# Tuning a minibinder against a sortilin domain-containing protein

Target sequence: MGYSQTAIPKHFNGTANTTPADVDFSNVSGSILIHNTGVTEDLLVSLDGGANFKTIPSENVLGYDDINLKKVVVKTSTGTTTYEIIITVDE

Starting binder, 66 residues: GYNYSKGPYEPDPKELARMIREADRVFVIDDIDDPNIVTVYVKVNGIWMYFKMTKKEFEEVEKLLQ

The predicted pose of the binder on its target:
Amino acid sequence: MGYSQTAIPKHFNGTANTTPADVDFSNVSGSILIHNTGVTEDLLVSLDGGANFKTIPSENVLGYDDINLKKVVVKTSTGTTTYEIIITVDE
Amino acid sequence: GYNYSKGPYEPDPKELARMIREADRVFVIDDIDDPNIVTVYVKVNGIWMYFKMTKKEFEEVEKLLQ
């Protein structure tokens, strides 16, 4: 017997470079977890359409609860990095 | 929020089970490349950590969650 999650997660992945790019969820999320799976470059993520960016160092994660987003914007300051994003969809 | 953490060590199944029971959120996500691997994300006291393990190893953790 396993445990149960409180919401159904959705999983996205990609490669970020210096050009800002949208990651579109199609639905409003209640929680988001962003994982920089690269080993070298910082991942920059914006929750406000590209106006402000937070830095996620390589191999680190950044999570937010109680948010209402349909997308995030990702980029790097230099080079490339891979990322994974997990969201819960409340509804 | 700007909570993050790579788990600096591999927890034993009892420790991970305790983290899961205390966690605000838990995600168990299949690895993109290897179908026998999962990543377990746990948020405890506002801090996210993650651990990669085989599905077989995670089954041992699940037994402890009953």
């Amino acid at each position: 017997m396993g445990y149960s999650q409180t919401a159904i997660p959705k999983h996205f992945n990609g490669t970020a470079n210096t050009t800002p790019a949208d990651v579109d969820f199609s639905n409003v999320s209640g929680s988001i977890l962003i994982h920089n799976t690269g080993v070298t470059e910082d991942l920059l993520v914006s929750l406000d359409g590209g106006a402000n960016f937070k830095t996620i160092p390589s191999e680190n994660v950044l999570g937010y609860d109680d948010i209402n987003l349909k997308k995030v914007v990702v980029k790097t300051s230099t080079g490339t990095t891979t990322y994974e994003i997990i969201i819960t969809v409340d509804e | 929020g700007y909570n993050y953490s790579k788990g600096p060590y591999e927890p034993d199944p009892k420790e991970l089970a305790r983290m899961i029971r205390e966690a605000d959120r838990v995600f168990v996500i299949d690895d993109i490349d290897d179908p026998n691997i999962v990543t377990v994300y746990v948020k405890v006291n506002g801090i996210w950590m993650y651990f990669k393990m085989t599905k077989k190893e995670f089954e041992e953790v699940e037994k402890l969650l009953q």

The target, possibly one domain of a longer chain, is a sortilin N-terminal domain-containing protein from a marine sediment metagenome. Its site lies mostly on β-strands, where hydrophobic L33, V61 and I86 sit among polar H11, H35, E59, D65 and E84. The binder meets this surface with its own strands, nearby loops and a helix.

Every structure and binding outcome here is computed, not measured. Each design modifies the current lead, initially the starting binder, and is compared with it. Substitutions always refer to the binder.

## 1. What does I32E+Y50F do?

Prediction: A large loss, with no reliable model of the complex. In the lead, binder loop residue I32 rests against target H11, N13 and E84, while Y50, on the binder's third strand, hydrogen-bonds to target H35 and the E59 backbone. Placing a negative charge near E84 and deleting the tyrosine hydroxyl could both be costly.

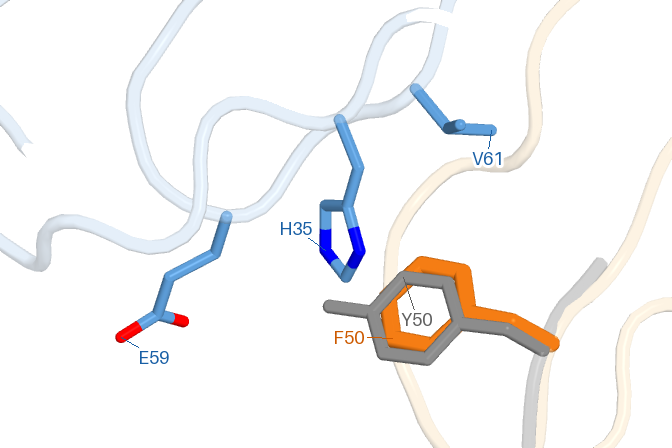
Y50F beside target H35, E59 and V61, with the old side chain gray, the new one orange and target residues blue. Only one of the repeated predictions is pictured each time, with dashes for its possible hydrogen bonds; the text follows the consensus of the predictions, so the two can differ.

## 2. How does Y2I+Y4E+F58Y fare?

Prediction: Neutral. In the binder's opening loop, I2 settles against target L62 and Y64, while E4 loosens the old contact with target N60 and V61. On the binder's second helix, Y58 loses touch with target Y3. These changes may offset one another.

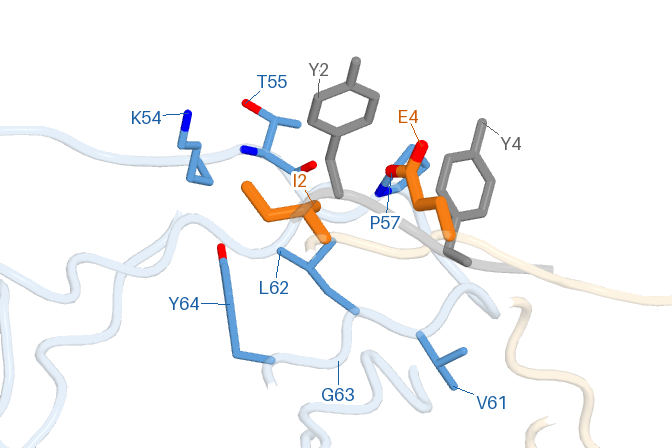
Y2I and Y4E near target K54, V61, L62 and Y64.

## 3. What about G1A+Q66K?

Prediction: The design ranks about level with the lead. Both ends of the binder start out only grazing the target. Binder A1 now meets target G63, and K66 gives up a faint contact with target M1, suggesting that little depends on these termini.

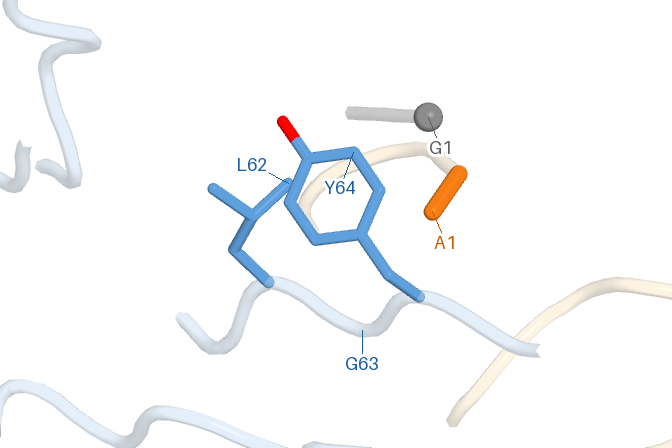
G1A beside target L62, G63 and Y64.

## 4. Where does G1H+F27L+Y50E rank?

Prediction: Far lower, and the binder cannot be placed with confidence. In the lead, F27 on the binder's first strand covers target P9, L33, I86 and T88. Leucine shrinks that side chain, while Y50E swaps a ring for a negative charge beside target E59. Repulsion is plausible, but the substitutions cannot be judged separately.

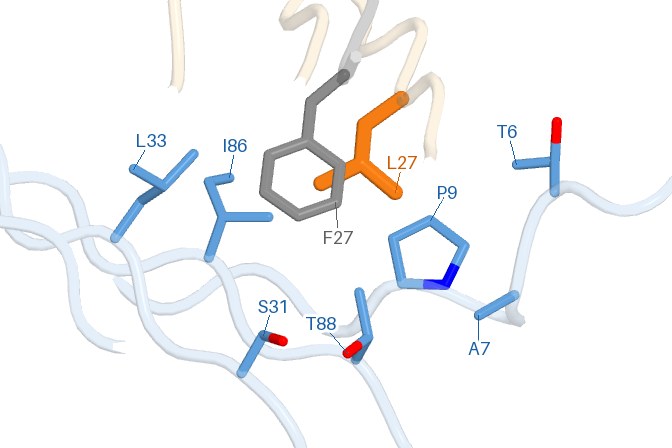
F27L among target P9, L33, I86 and T88.

## 5. What follows from G1M+Y50F?

Prediction: The design is expected to bind worse. Binder F50 still lies against target H35, E59 and V61, but the hydrogen bonds to H35 and the E59 backbone are gone. Binder M1 loses only marginal contacts with target G63 and Y64, so the missing hydroxyl is the likelier cause.

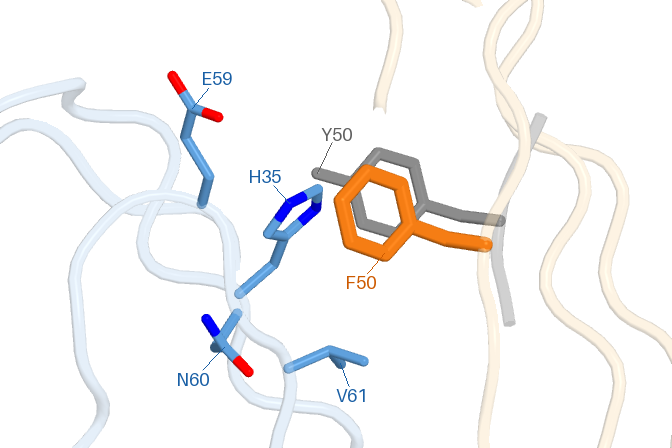
Y50F with target H35, E59, N60 and V61.

## 6. How does N3E+W48F compare?

Prediction: No clear change. On the binder's third strand, F48 keeps tryptophan's contact with target L33 and trades target V61 for G63. Binder E3 stays peripheral, though its loop gains backbone hydrogen bonds to target N60 and V61. A smaller aromatic at 48 seems acceptable in this setting.

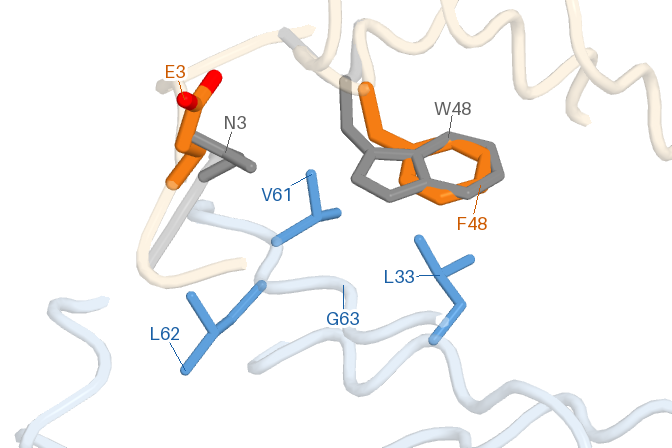
W48F and N3E near target L33, V61, L62 and G63.

## 7. What is the effect of I29S+I32E?

Prediction: Computed affinity is lower. Binder I29, on the first strand, leans on target H11 and I86; serine replaces those contacts with a hydrogen bond to target E84. Binder E32 leaves target H11 and E84 and only skims N13. The new polar bonding apparently fails to repay the lost nonpolar contact.

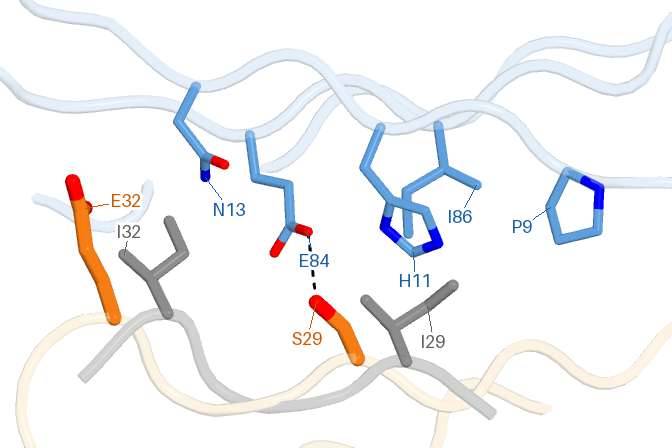
I29S and I32E beside target H11, N13, E84 and I86.

## 8. What happens with W48F+Y50A?

Prediction: Strongly deleterious, with no dependable bound arrangement. Alanine removes both the ring and the hydroxyl that binder Y50 presents to target H35, E59 and V61. Because W48F is tolerated in design 6, suspicion falls mainly on Y50A.

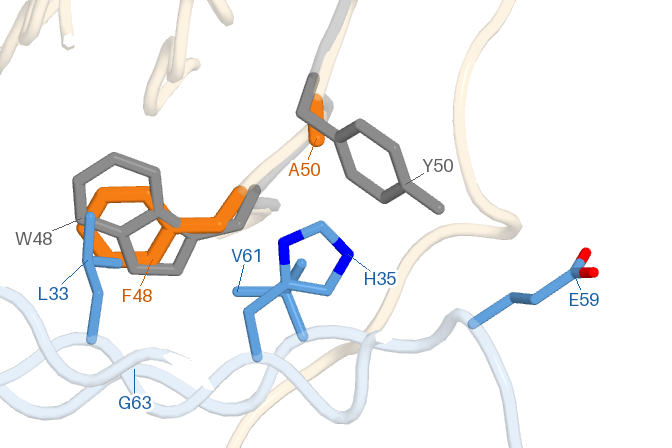
W48F and Y50A with target L33, H35, E59 and V61.

## 9. How does Y41F+F58Y perform?

Prediction: It ranks far lower and yields no convincing complex. Y41, on the binder's second strand, nestles among target L33, H35 and I86 and hydrogen-bonds to H35. Phenylalanine cannot make that bond. F58Y, near target Y3, also appears in neutral design 2, which points toward the Y41 hydroxyl as the important loss.

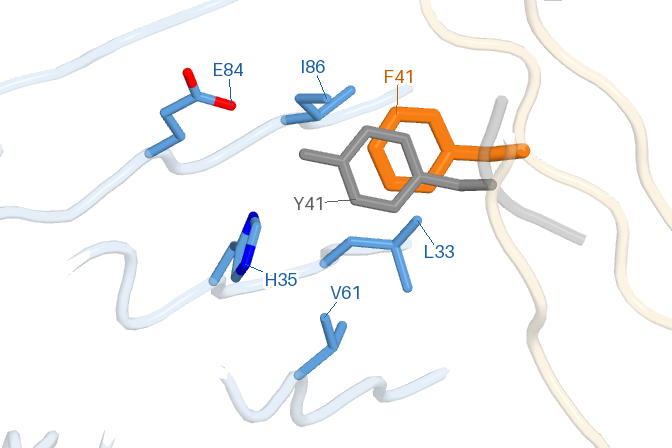
Y41F among target L33, H35, V61 and I86.

## 10. What comes of Y4L+I32V?

Prediction: A gain, and this design becomes the current lead. Binder L4 has no stable contact where tyrosine met target N60 and V61. Binder V32, smaller but still hydrophobic, stays against target N13 and E84 while releasing H11. These reduced contacts do not explain the improvement, and neither substitution can be credited alone.

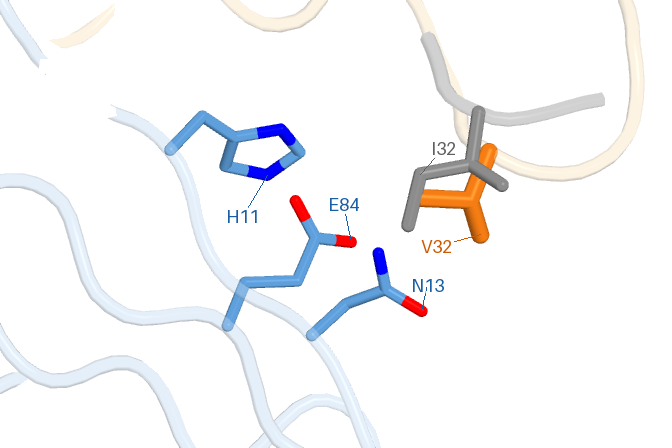
I32V beside target H11, N13 and E84.

## 11. Where does V28N+Y41M+L65I land?

Prediction: Far below the lead, with the binder's placement uncertain. Methionine lacks the ring and hydroxyl that binder Y41 offers target H35. The other substitutions alter first-strand V28, which brushes target Y3, and second-helix L65, which contacts target G2 and Y3. The result echoes design 9, though all three could contribute.

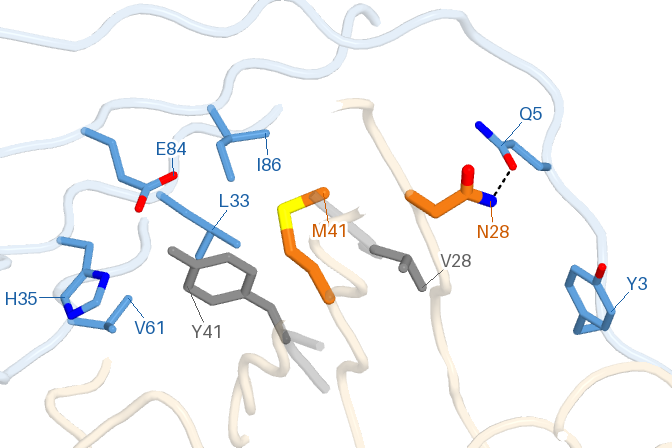
Y41M and V28N with target Y3, Q5, L33, H35 and I86.

## 12. What does I29T+L65V change?

Prediction: Modelled affinity falls. Binder T29 keeps isoleucine's contacts with target H11 and I86, but brings a polar group to them. The shorter binder V65 no longer holds target G2 and Y3. Reduced hydrophobic contact at either spot could account for the loss.

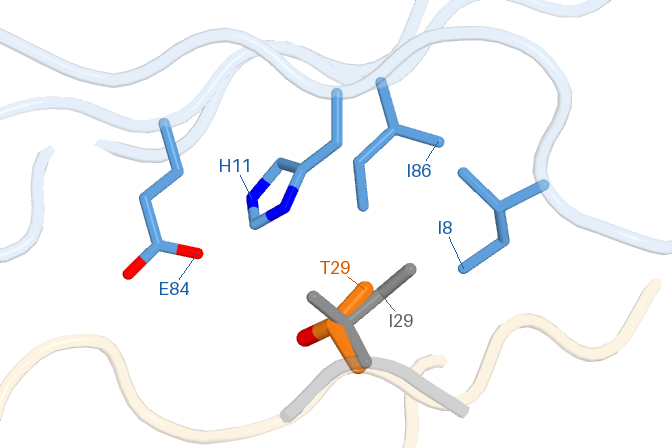
I29T near target I8, H11, E84 and I86.

## 13. How does Y50R+F58V turn out?

Prediction: A large loss, and no trustworthy binding geometry emerges. Arginine might seem a natural partner for target E59, but it probably cannot reproduce the fit of binder Y50 against target H35 and the E59 backbone. F58V also removes a ring that touches target Y3.

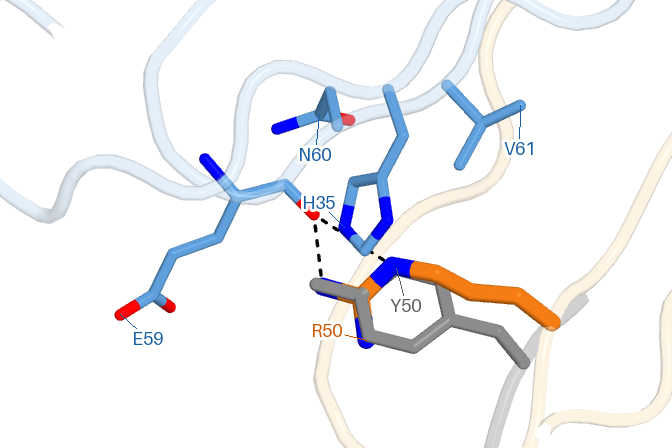
Y50R beside target H35, E59, N60 and V61.

## 14. What about G1S+P11Y+I47V?

Prediction: Beneficial, so all three join Y4L+I32V in the current lead. Neither binder loop position 11 nor third-strand position 47 contacts the target steadily, before or after, and binder S1 loses a faint touch on target G63. Elsewhere, binder Y41 gains contact with target V61 and binder L65 loses target G2. The contacts offer no direct explanation.

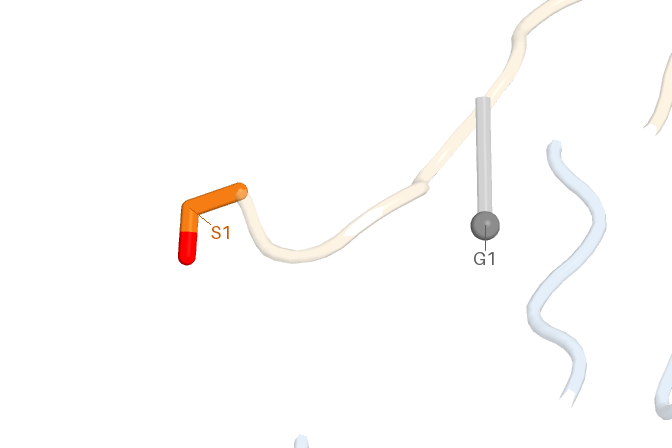
G1S, with the old binder laid onto the new pose and no target residue close enough to draw.

## 15. How does I29L+K43N fare?

Prediction: It ranks lower. Binder L29 still reaches target H11 and I86. On the binder's second strand, K43 forms a salt bridge with target D65, whereas the shorter, uncharged asparagine finds no lasting partner. Losing that charge pair is a reasonable explanation, although leucine's different shape may also matter.

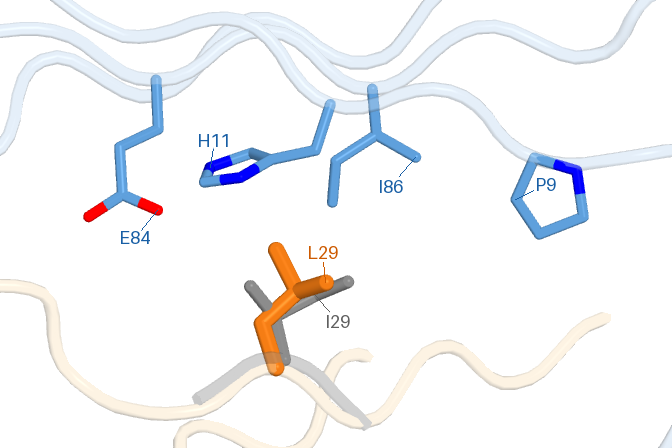
I29L with target P9, H11, E84 and I86.

## 16. What does K6I+F27M do?

Prediction: The design is expected to bind far worse. Binder loop residue K6 lies along target E59 and N60, with a backbone hydrogen bond to N60; isoleucine only grazes them. Binder M27 retains target L33 and I86 but loses P9 and T88. Two regions loosen together, so the cause remains ambiguous.

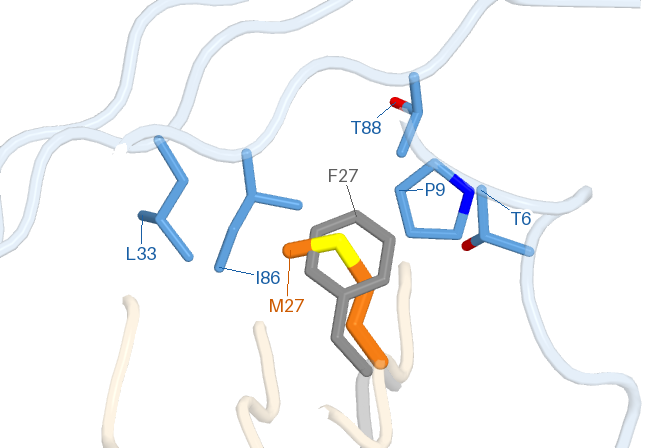
F27M among target T6, P9, L33, I86 and T88.

## 17. Where does Y41F+K43V rank?

Prediction: Far lower, without a credible model of the bound state. The pair removes binder Y41's hydrogen bond to target H35 and binder K43's salt bridge to target D65. As designs 9 and 15 also suggest, nonpolar side chains seem poor replacements for these polar partners.

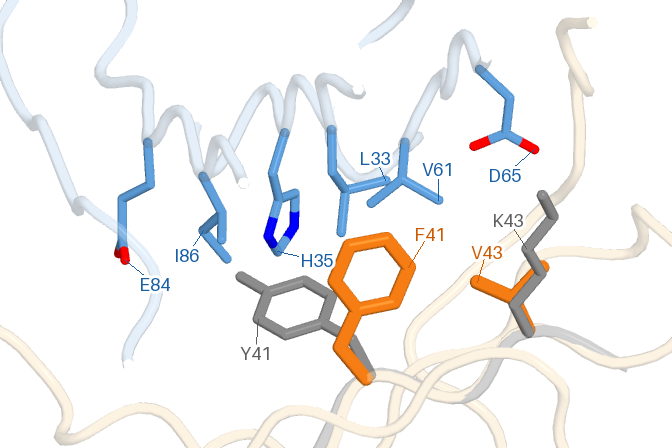
Y41F and K43V, laid onto the earlier design's pose, near target L33, H35, D65 and I86.

## 18. What is the effect of Y2E+F27L?

Prediction: Computed affinity is higher, and the design becomes the current lead. Binder Y2 only brushes target K54 and L62, while glutamate forms a salt bridge with K54. Nearby, binder S5 gains a backbone hydrogen bond to target N60. Binder L27 touches target P9, L33, I86 and T88 more lightly than phenylalanine, so the loop's new bonds may drive the gain, though nothing isolates them. F27L now looks less likely to explain design 4.

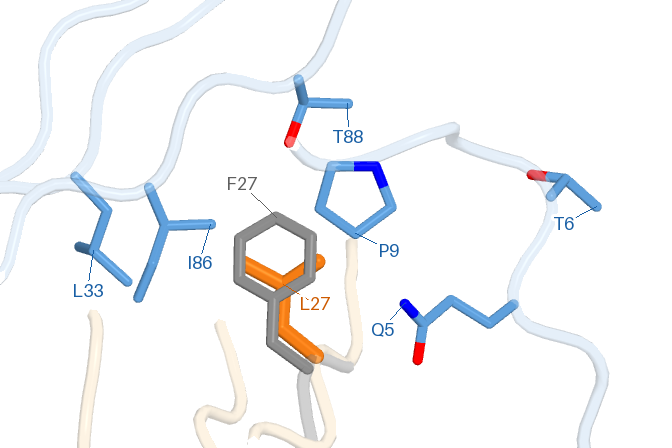
F27L beside target Q5, P9, L33, I86 and T88.

## The resulting binder

Design 18 is the overall best, carrying G1S+Y2E+Y4L+P11Y+F27L+I32V+I47V. It ranks far higher than the start, and its interface is predicted with confidence.

Final sequence: SENLSKGPYEYDPKELARMIREADRVLVIDDVDDPNIVTVYVKVNGVWMYFKMTKKEFEEVEKLLQ

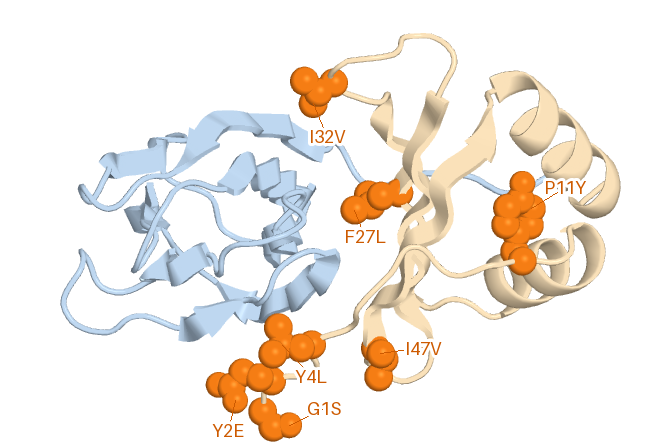
The final complex, with the target pale blue, the binder pale orange and side chains that differ from the start as orange spheres.

## What this target wants from a binder

Above all, the predictions favor tyrosines at binder positions 41 and 50. Their rings cover the patch around target L33, H35, V61 and I86, and both hydrogen-bond to H35. Every design replacing either ranks lower, even with phenylalanine, although each also carries other substitutions.

Around this center, the predictions favor complementary charges: binder K43 opposite target D65, and binder E2 opposite target K54. They also favor branched hydrophobic residues, with binder I29 against target H11 and I86, and binder V32 against target N13 and E84. The best design keeps binder K6 along target E59 and N60, and binder F58 and L65 against target Y3. Leucine at binder position 27 and phenylalanine at 48 appear tolerable in some combinations.

On this computed evidence, avoid removing either central hydroxyl, making binder position 29 polar, placing glutamate at 32 near target E84, or giving up the positive charge at 43.